# A nanobody against a LysR-family regulator

The binder covers a mostly helical surface on a LysR-family helix-turn-helix protein from Aquisalimonas. This surface takes in charged side chains on an early helix, a long helix with both polar and hydrophobic faces, and a short helix and loop near the C-terminus.

Target sequence: MTSLAHPQQGQPTPLPARLPNMQALRAFEAAARSGSFTRAAEELYLTQSAVTYQIRNLEDYLGTSLFQRLHRGIRLTNAGRAVYNDISRGLALIGESLTSVSGAPGATRAISRRMEDAPDPPSA

Starting nanobody: QVQLVESGGGLVQAGGSLRLSCAASGYTFYISAMGWFRQAPGKEREGVAAMRWRDGSTLYADSVKGRFTISRDKGKNTVYLQMDSLKPEDTATYYCAALTISASFRPTVHWGQGTQVTVSS

The two are predicted to dock like this:
């Protein structure tokens, strides 16, 4: 447990005892979207145990379960649904920033370039 | 699964106007951008207009600047292409596209089925 520090004038308050890391948020988003811890692990180049560990850390931080086990696969709990859209949007914004820096000036131009480089659309 | 449905194509005389719509439905991902591409027979697909969803900023191909306008209804995840002063060279199949970025940080493009625009002289 971190010790409680008394705030002093001009000093920031202490950080919480722990914060979820990026890997926990990524594991959650991928598992939620795919419905599978195994598919999330494959997508993120992690082991299934690493995905499970990261999701348990996030659930411990929030004090609630984010998934329920089904006969085949998983689905979000109500708590999981309550946070999914914001976590997904946050990760997308981070990813958008990182990809736009790597390839082109301006975020709009980088996004348009990505769309232009995509495979041809399927036949109707 | 993101599904994109285009509408508004058709036959129009040169100098005329058309408005295309594209609605995104059934998606569980945040959409980072939407745009319009076109492909005429025997030609490569080309970008026409794109919009970044976060701030609404736009990009146009030089060949359509001043004639085409991309716009959106953010609440309906719908993008529009207003096409004015149409020319026979604008004849093509027009495709809506959406860009998503997920936990892998690898961009994924989703395409609509296309709508035909034919501009007669």
């Amino acid at each position: 447990m971190t010790s409680l520090a008394h705030p002093q004038q001009g000093q920031p308050t202490p950080l919480p005892a722990r914060l979820p890391n990026m890997q926990a948020l990524r594991a959650f988003e991928a598992a939620a979207r795919s419905g599978s811890f195994t598919r999330a692990a494959e997508e993120l180049y992690l082991t299934q145990s690493a995905v499970t560990y990261q999701i348990r850390n996030l659930e411990d931080y929030l004090g609630t379960s984010l998934f329920q086990r089904l006969h085949r696969g998983i689905r979000l709990t109500n708590a999981g649904r309550a946070v999914y859209n914001d976590i997904s949007r946050g990760l997308a914004l981070i990813g958008e920033s990182l990809t736009s820096v790597s390839g082109a000036p301006g975020a709009t131009r980088a996004i348009s370039r990505r769309m232009e480089d995509a495979p041809d659309p399927p036949s109707a | 699964q993101v599904q994109l449905v285009e509408s508004g194509g058709g036959l129009v005389q040169a100098g005329g106007s058309l408005r295309l719509s594209c609605a995104a439905s059934g998606y569980t991902f945040y959409i980072s951008a939407m745009g319009w591409f076109r492909q005429a027979p025997g030609k490569e697909r080309e970008g026409v207009a794109a919009m970044r969803w976060r701030d609404g900023s736009t990009l146009y191909a030089d060949s359509v600047k001043g004639r085409f306008t991309i716009s959106r209804d953010k609440g309906k995840n719908t993008v529009y292409l207003q096409m004015d002063s149409l020319k026979p060279e604008d004849t093509a199949t027009y495709y809506c596209a959406a860009l998503t970025i997920s936990a892998s940080f690898r961009p994924t493009v989703h395409w609509g089925q296309g709508t035909q625009v034919t501009v007669s002289s």

Residues are numbered sequentially along each chain, not by an antibody scheme. All structures and outcomes here come from computation, and none from experiment. Each step mutates the current lead, the best nanobody so far, and is judged against it.

## CDR3 and the base of CDR1

What does P107M do in CDR3?

Predicted binding is reduced. The proline rests against target R114, whereas the methionine cannot be placed with confidence. The rigid ring may help shape the loop, though the uncertain model leaves that open. P107 stays.

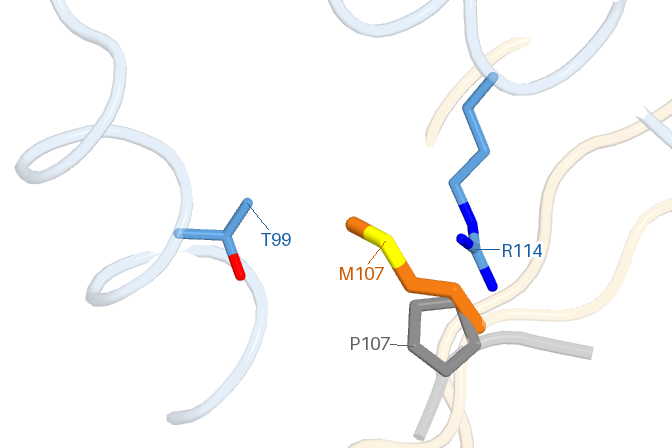
P107M near target T99 and R114, with the old side chain in gray, the new one in orange and target residues in blue. Each close-up shows one of several predicted models, with close polar atoms joined by dashes; the text follows the consensus of the predictions, so the two can differ.

How does M34W, at the end of CDR1, affect the design?

The modelled interface improves, and this variant becomes the current lead. Methionine and tryptophan both only graze target M115, so direct contacts do not explain the gain.

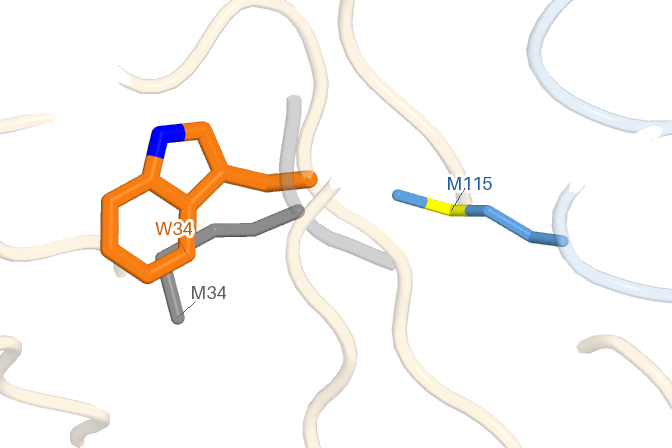
M34W beside target M115.

## CDR1 and CDR2 together

What happens when Y27P in CDR1 is paired with R52S in CDR2?

Predicted affinity falls, and neither mutation is kept. Binder Y27 lies against target Y84, while proline finds no lasting contact. Binder R52 forms a salt bridge with target E96, while the short, neutral serine just brushes target T108. Binder S32 picks up a hydrogen bond to E96, apparently too little to compensate. Either mutation could be responsible.

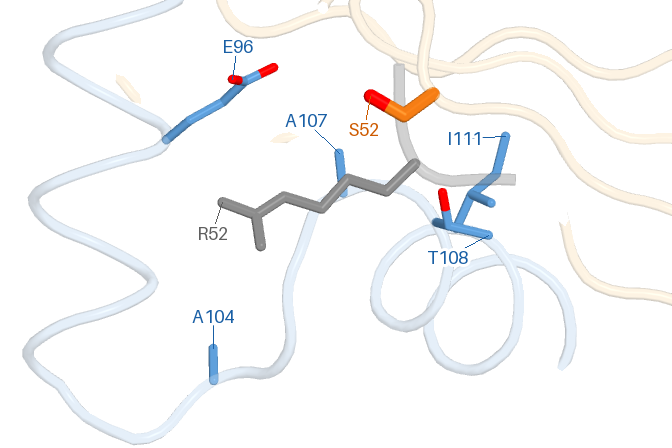
R52S with target E96, T108 and I111.

What comes of S32A in CDR1 with D55E in CDR2?

The modelled interface deteriorates sharply, and the pair is dropped. Serine and alanine each make only faint contact with target E96, and the longer acid at 55 skims target A107 where aspartate had no steady partner. Losing a hydroxyl near E96 might matter, but these small changes do not account for so large a decline.

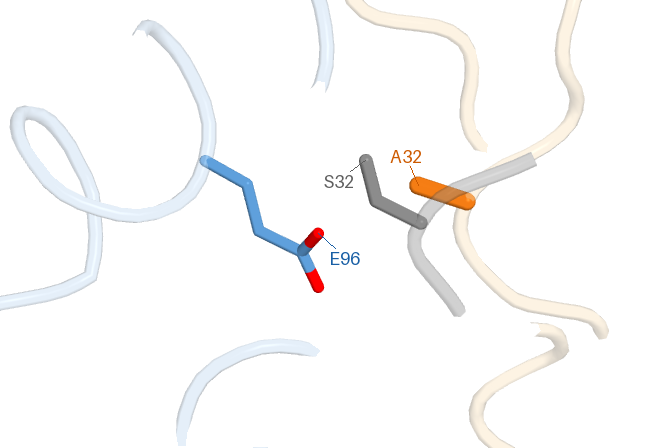
S32A next to target E96.

## Around the target's R33 and the long helix

What is the effect of S102T in CDR3?

Predicted binding is improved, and T102 joins W34 in the current lead. Threonine keeps the serine's hydrogen bond to target R33 and also packs against that arginine. The added methyl group probably supplies contact without sacrificing the polar interaction. Elsewhere, binder F29 takes over from Y27 against target Y84.

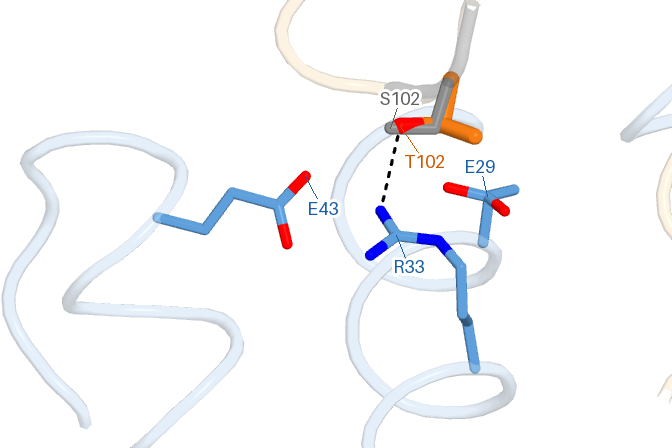
S102T among target E29, R33 and E43.

How does the design respond to Y30I in CDR1?

Predicted affinity falls, so the tyrosine remains. Its ring spreads across target R89, A92 and L93, whereas isoleucine reaches only the first two. This stretch of helix seems to need a broad side chain as well as a hydrophobic one.

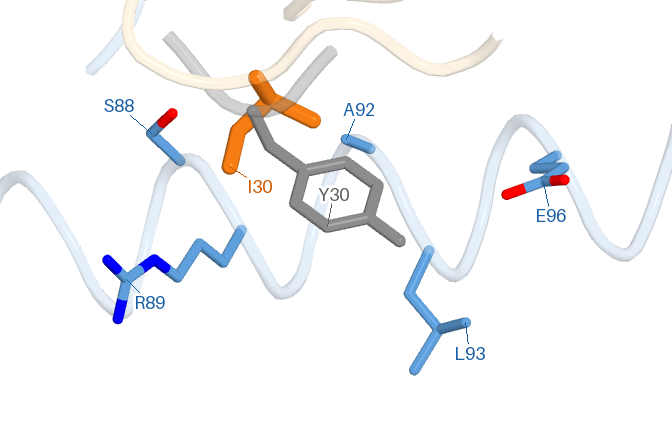
Y30I against target R89, A92 and L93.

What follows from F29H in CDR1 combined with S57E in CDR2?

Predicted binding is greatly reduced, and both are discarded. Binder F29 packs against target R33 and Y84, but histidine merely grazes target R89. Neighbouring binder Y30 leaves R89 and A92 for target E29 and Y84. The glutamate at 57 keeps the hydrogen bond to target T108 and adds packing there. The rearranged CDR1 is thus the likelier cause, though the pair cannot be separated.

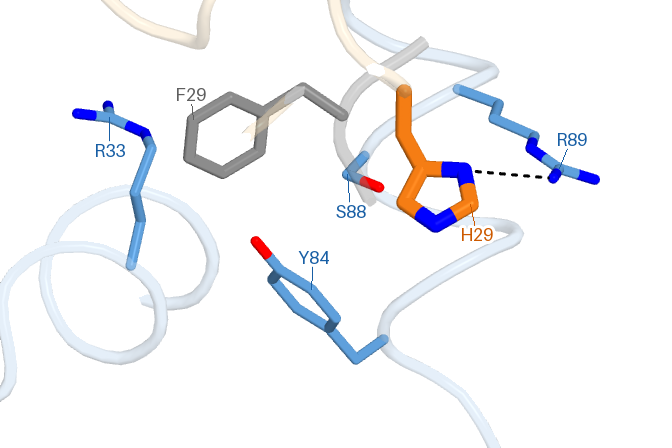
F29H with target R33, Y84 and R89.

## The CDR1 edge and the CDR2 face

What about Y27F in CDR1 alongside S57H in CDR2?

Predicted binding is essentially unchanged, and the current lead stands. Phenylalanine extends the tyrosine's contact with target R33 to target A32 and Y84. Histidine trades the hydrogen bond to target T108 for packing on target A104 and P105. Meanwhile, binder R54 replaces R52 as the salt-bridge partner of target E96. Gains and losses may simply cancel.

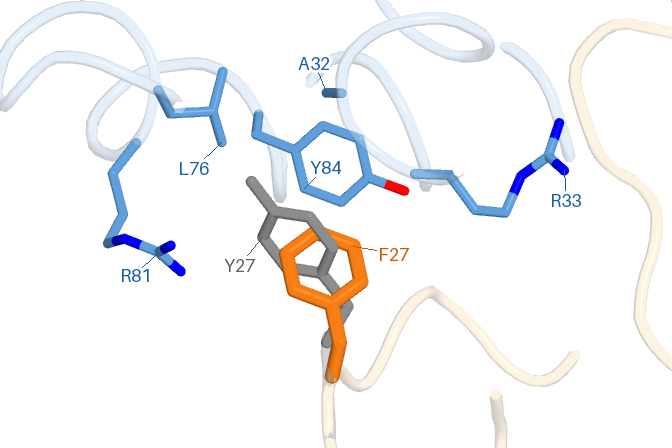
Y27F with target A32, R33 and Y84.

What does R52S do by itself?

The modelled interface deteriorates, so R52 is retained. The arginine pairs with target E96 and lies against target I111, while serine offers only a backbone hydrogen bond with target T108. Both the charge and the length of arginine probably count. This mutation could also explain the earlier decline with Y27P.

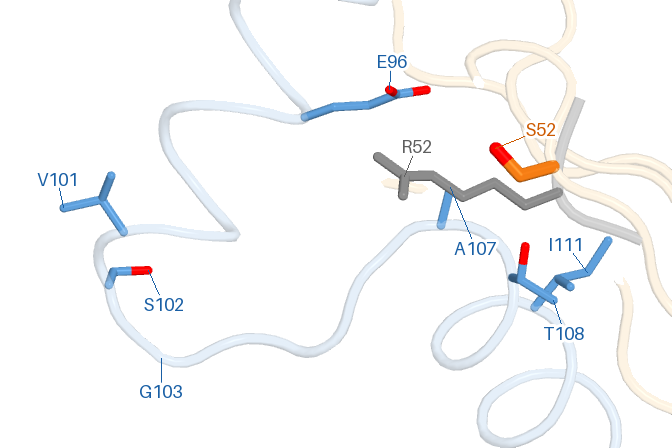
R52S near target E96, T108 and I111.

How does the nanobody fare with F29T in CDR1 and L59Y in CDR2?

Predicted affinity rises, and both mutations enter the current lead. Threonine gives up the phenylalanine's packing on target R33 and Y84 and hydrogen-bonds to Y84 instead. Tyrosine keeps the leucine's contacts with target T108 and R109 and reaches on to target S112. Binder R54 also gains a salt bridge to target E96. A polar anchor and wider coverage are both plausible benefits, but neither mutation can be credited alone.

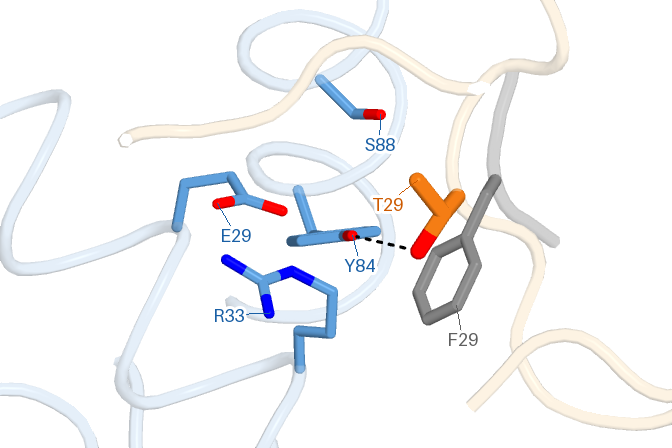
F29T with target R33 and Y84.

What is the result of Y27Q in CDR1?

Predicted affinity falls steeply, and the mutation is rejected. In the current lead the tyrosine leans on target R81, whereas glutamine lies against target R33. Binder T29 switches its hydrogen bond from target Y84 to S88, and binder Y30 loses its hold on target S88 and R89. In this setting, the ring may help keep the loop in place.

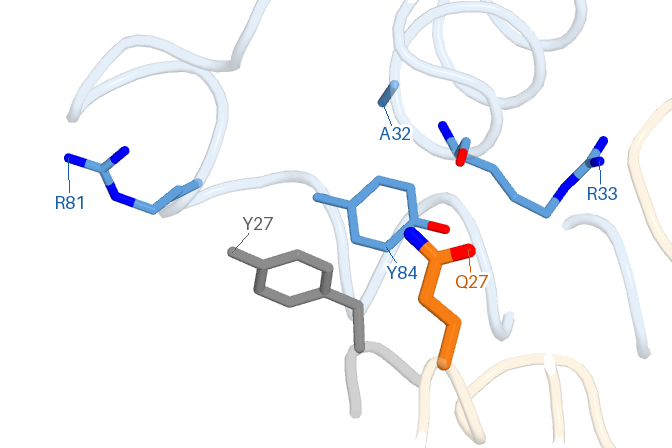
Y27Q among target R33, R81 and Y84.

## Along the long helix near the target's E96

What happens with R52F in CDR2 and P107Y in CDR3?

The modelled interface deteriorates markedly, and neither is carried forward. Phenylalanine packs on target T108, I111 and S112 but cannot form the salt bridge to target E96. Tyrosine keeps the proline's contacts with target T99 and R114 and adds E96. Extra packing seems a poor substitute for the charge pair or the proline's rigidity, although the share of each is unknown.

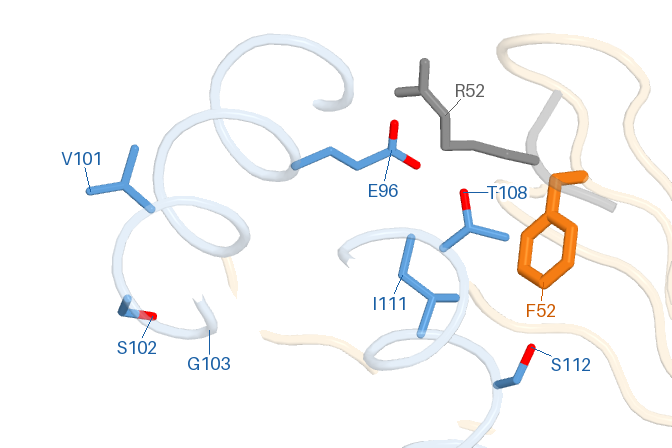
R52F with target E96, T108, I111 and S112.

How does Y30G affect the design?

Predicted binding is reduced, and Y30 stays. In the current lead it covers target S88, R89, A92 and L93 and makes a backbone hydrogen bond with S88. Glycine has no side chain and only skims this patch. Binder R54 also loses its salt bridge to target E96, which suggests that the tyrosine supports contacts beyond its own.

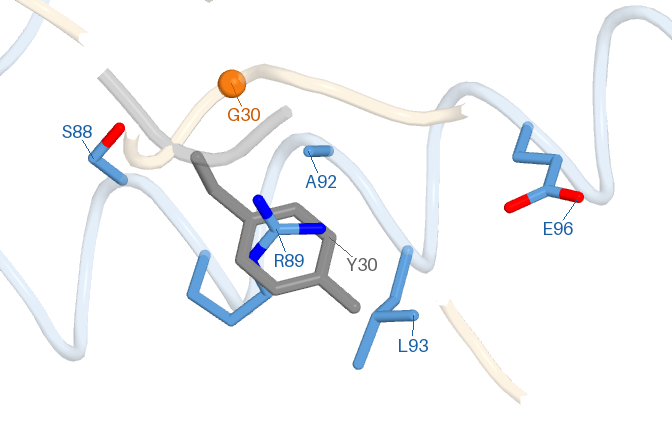
Y30G over target S88, R89, A92 and L93.

What does Y27Q do when accompanied by S32I, also in CDR1?

Predicted affinity holds about level, so the current lead is not replaced. Glutamine leaves the tyrosine's place at target R81, packs on target Y84 and hydrogen-bonds to target N85. Isoleucine loses the serine's hydrogen bond to target E96 but packs on both A92 and E96. Since Y27Q alone costs so much in the same lead, S32I appears to compensate, perhaps by supporting another arrangement of the loop.

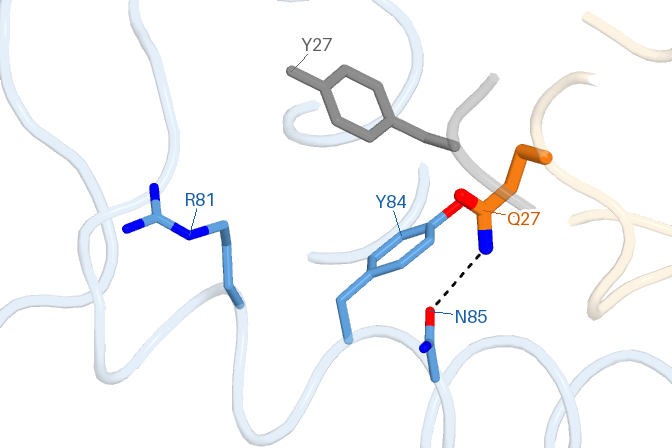
Y27Q with target R81, Y84 and N85.

What is the effect of Y30E?

Predicted binding is greatly reduced, and the tyrosine is kept. Glutamate abandons the patch from target S88 to L93. It forms a salt bridge with target R33, but this brings it close to the like-charged target E29. Repulsion on top of lost packing may be why it fares worse than isoleucine or glycine.

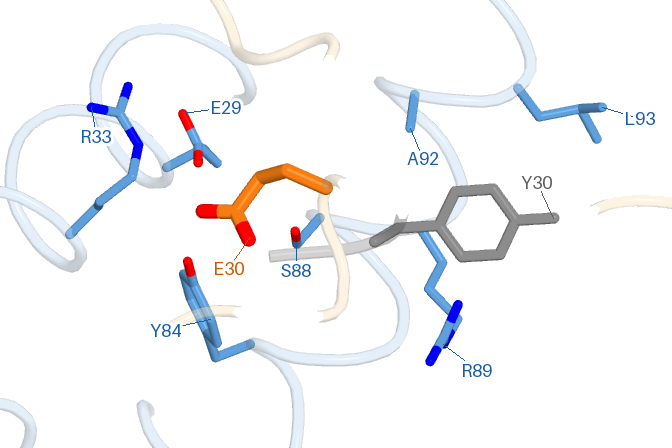
Y30E with target E29, R33, R89 and A92.

## The whole interface

The best design carries F29T, M34W, L59Y and S102T. Its predicted binding is greatly improved over the starting nanobody, with moderate confidence in the modelled interface.

Final nanobody: QVQLVESGGGLVQAGGSLRLSCAASGYTTYISAWGWFRQAPGKEREGVAAMRWRDGSTYYADSVKGRFTISRDKGKNTVYLQMDSLKPEDTATYYCAALTITASFRPTVHWGQGTQVTVSS

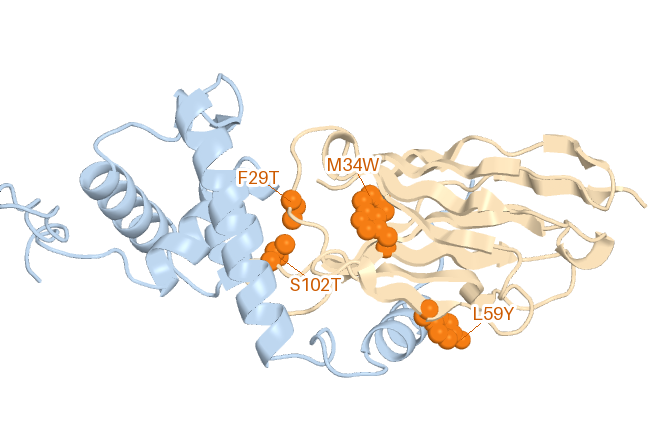
The final complex, with the target in pale blue, the binder in pale orange and the side chains that differ from the start as orange spheres.

What does this target want from a binder?

The predictions favor a broad aromatic side chain at binder position 30, covering target S88 to L93, and a long, positive one at 52, pairing with target E96 alongside binder R54. Threonine suits 102, where it both hydrogen-bonds to and packs against target R33. They also favor tryptophan at 34, for reasons the contacts leave unclear, and threonine at 29 together with tyrosine at 59. Proline at 107 and an aromatic ring at 27 are the safer choices, though glutamine at 27 is tolerated with isoleucine at 32.

The model also rests on positions that no step tests. Binder I101 and F105 provide hydrophobic packing on the long helix, while binder F37, R45, L99, V109 and W111 hold the target's C-terminal stretch from R114 to P121.

The predictions argue against shrinking position 30 or making it acidic, removing the charge at 52, and introducing glutamine alone at 27. The pairs S32A with D55E and F29H with S57E are also best avoided. Here, a new contact rarely makes up for the loss of an established anchor.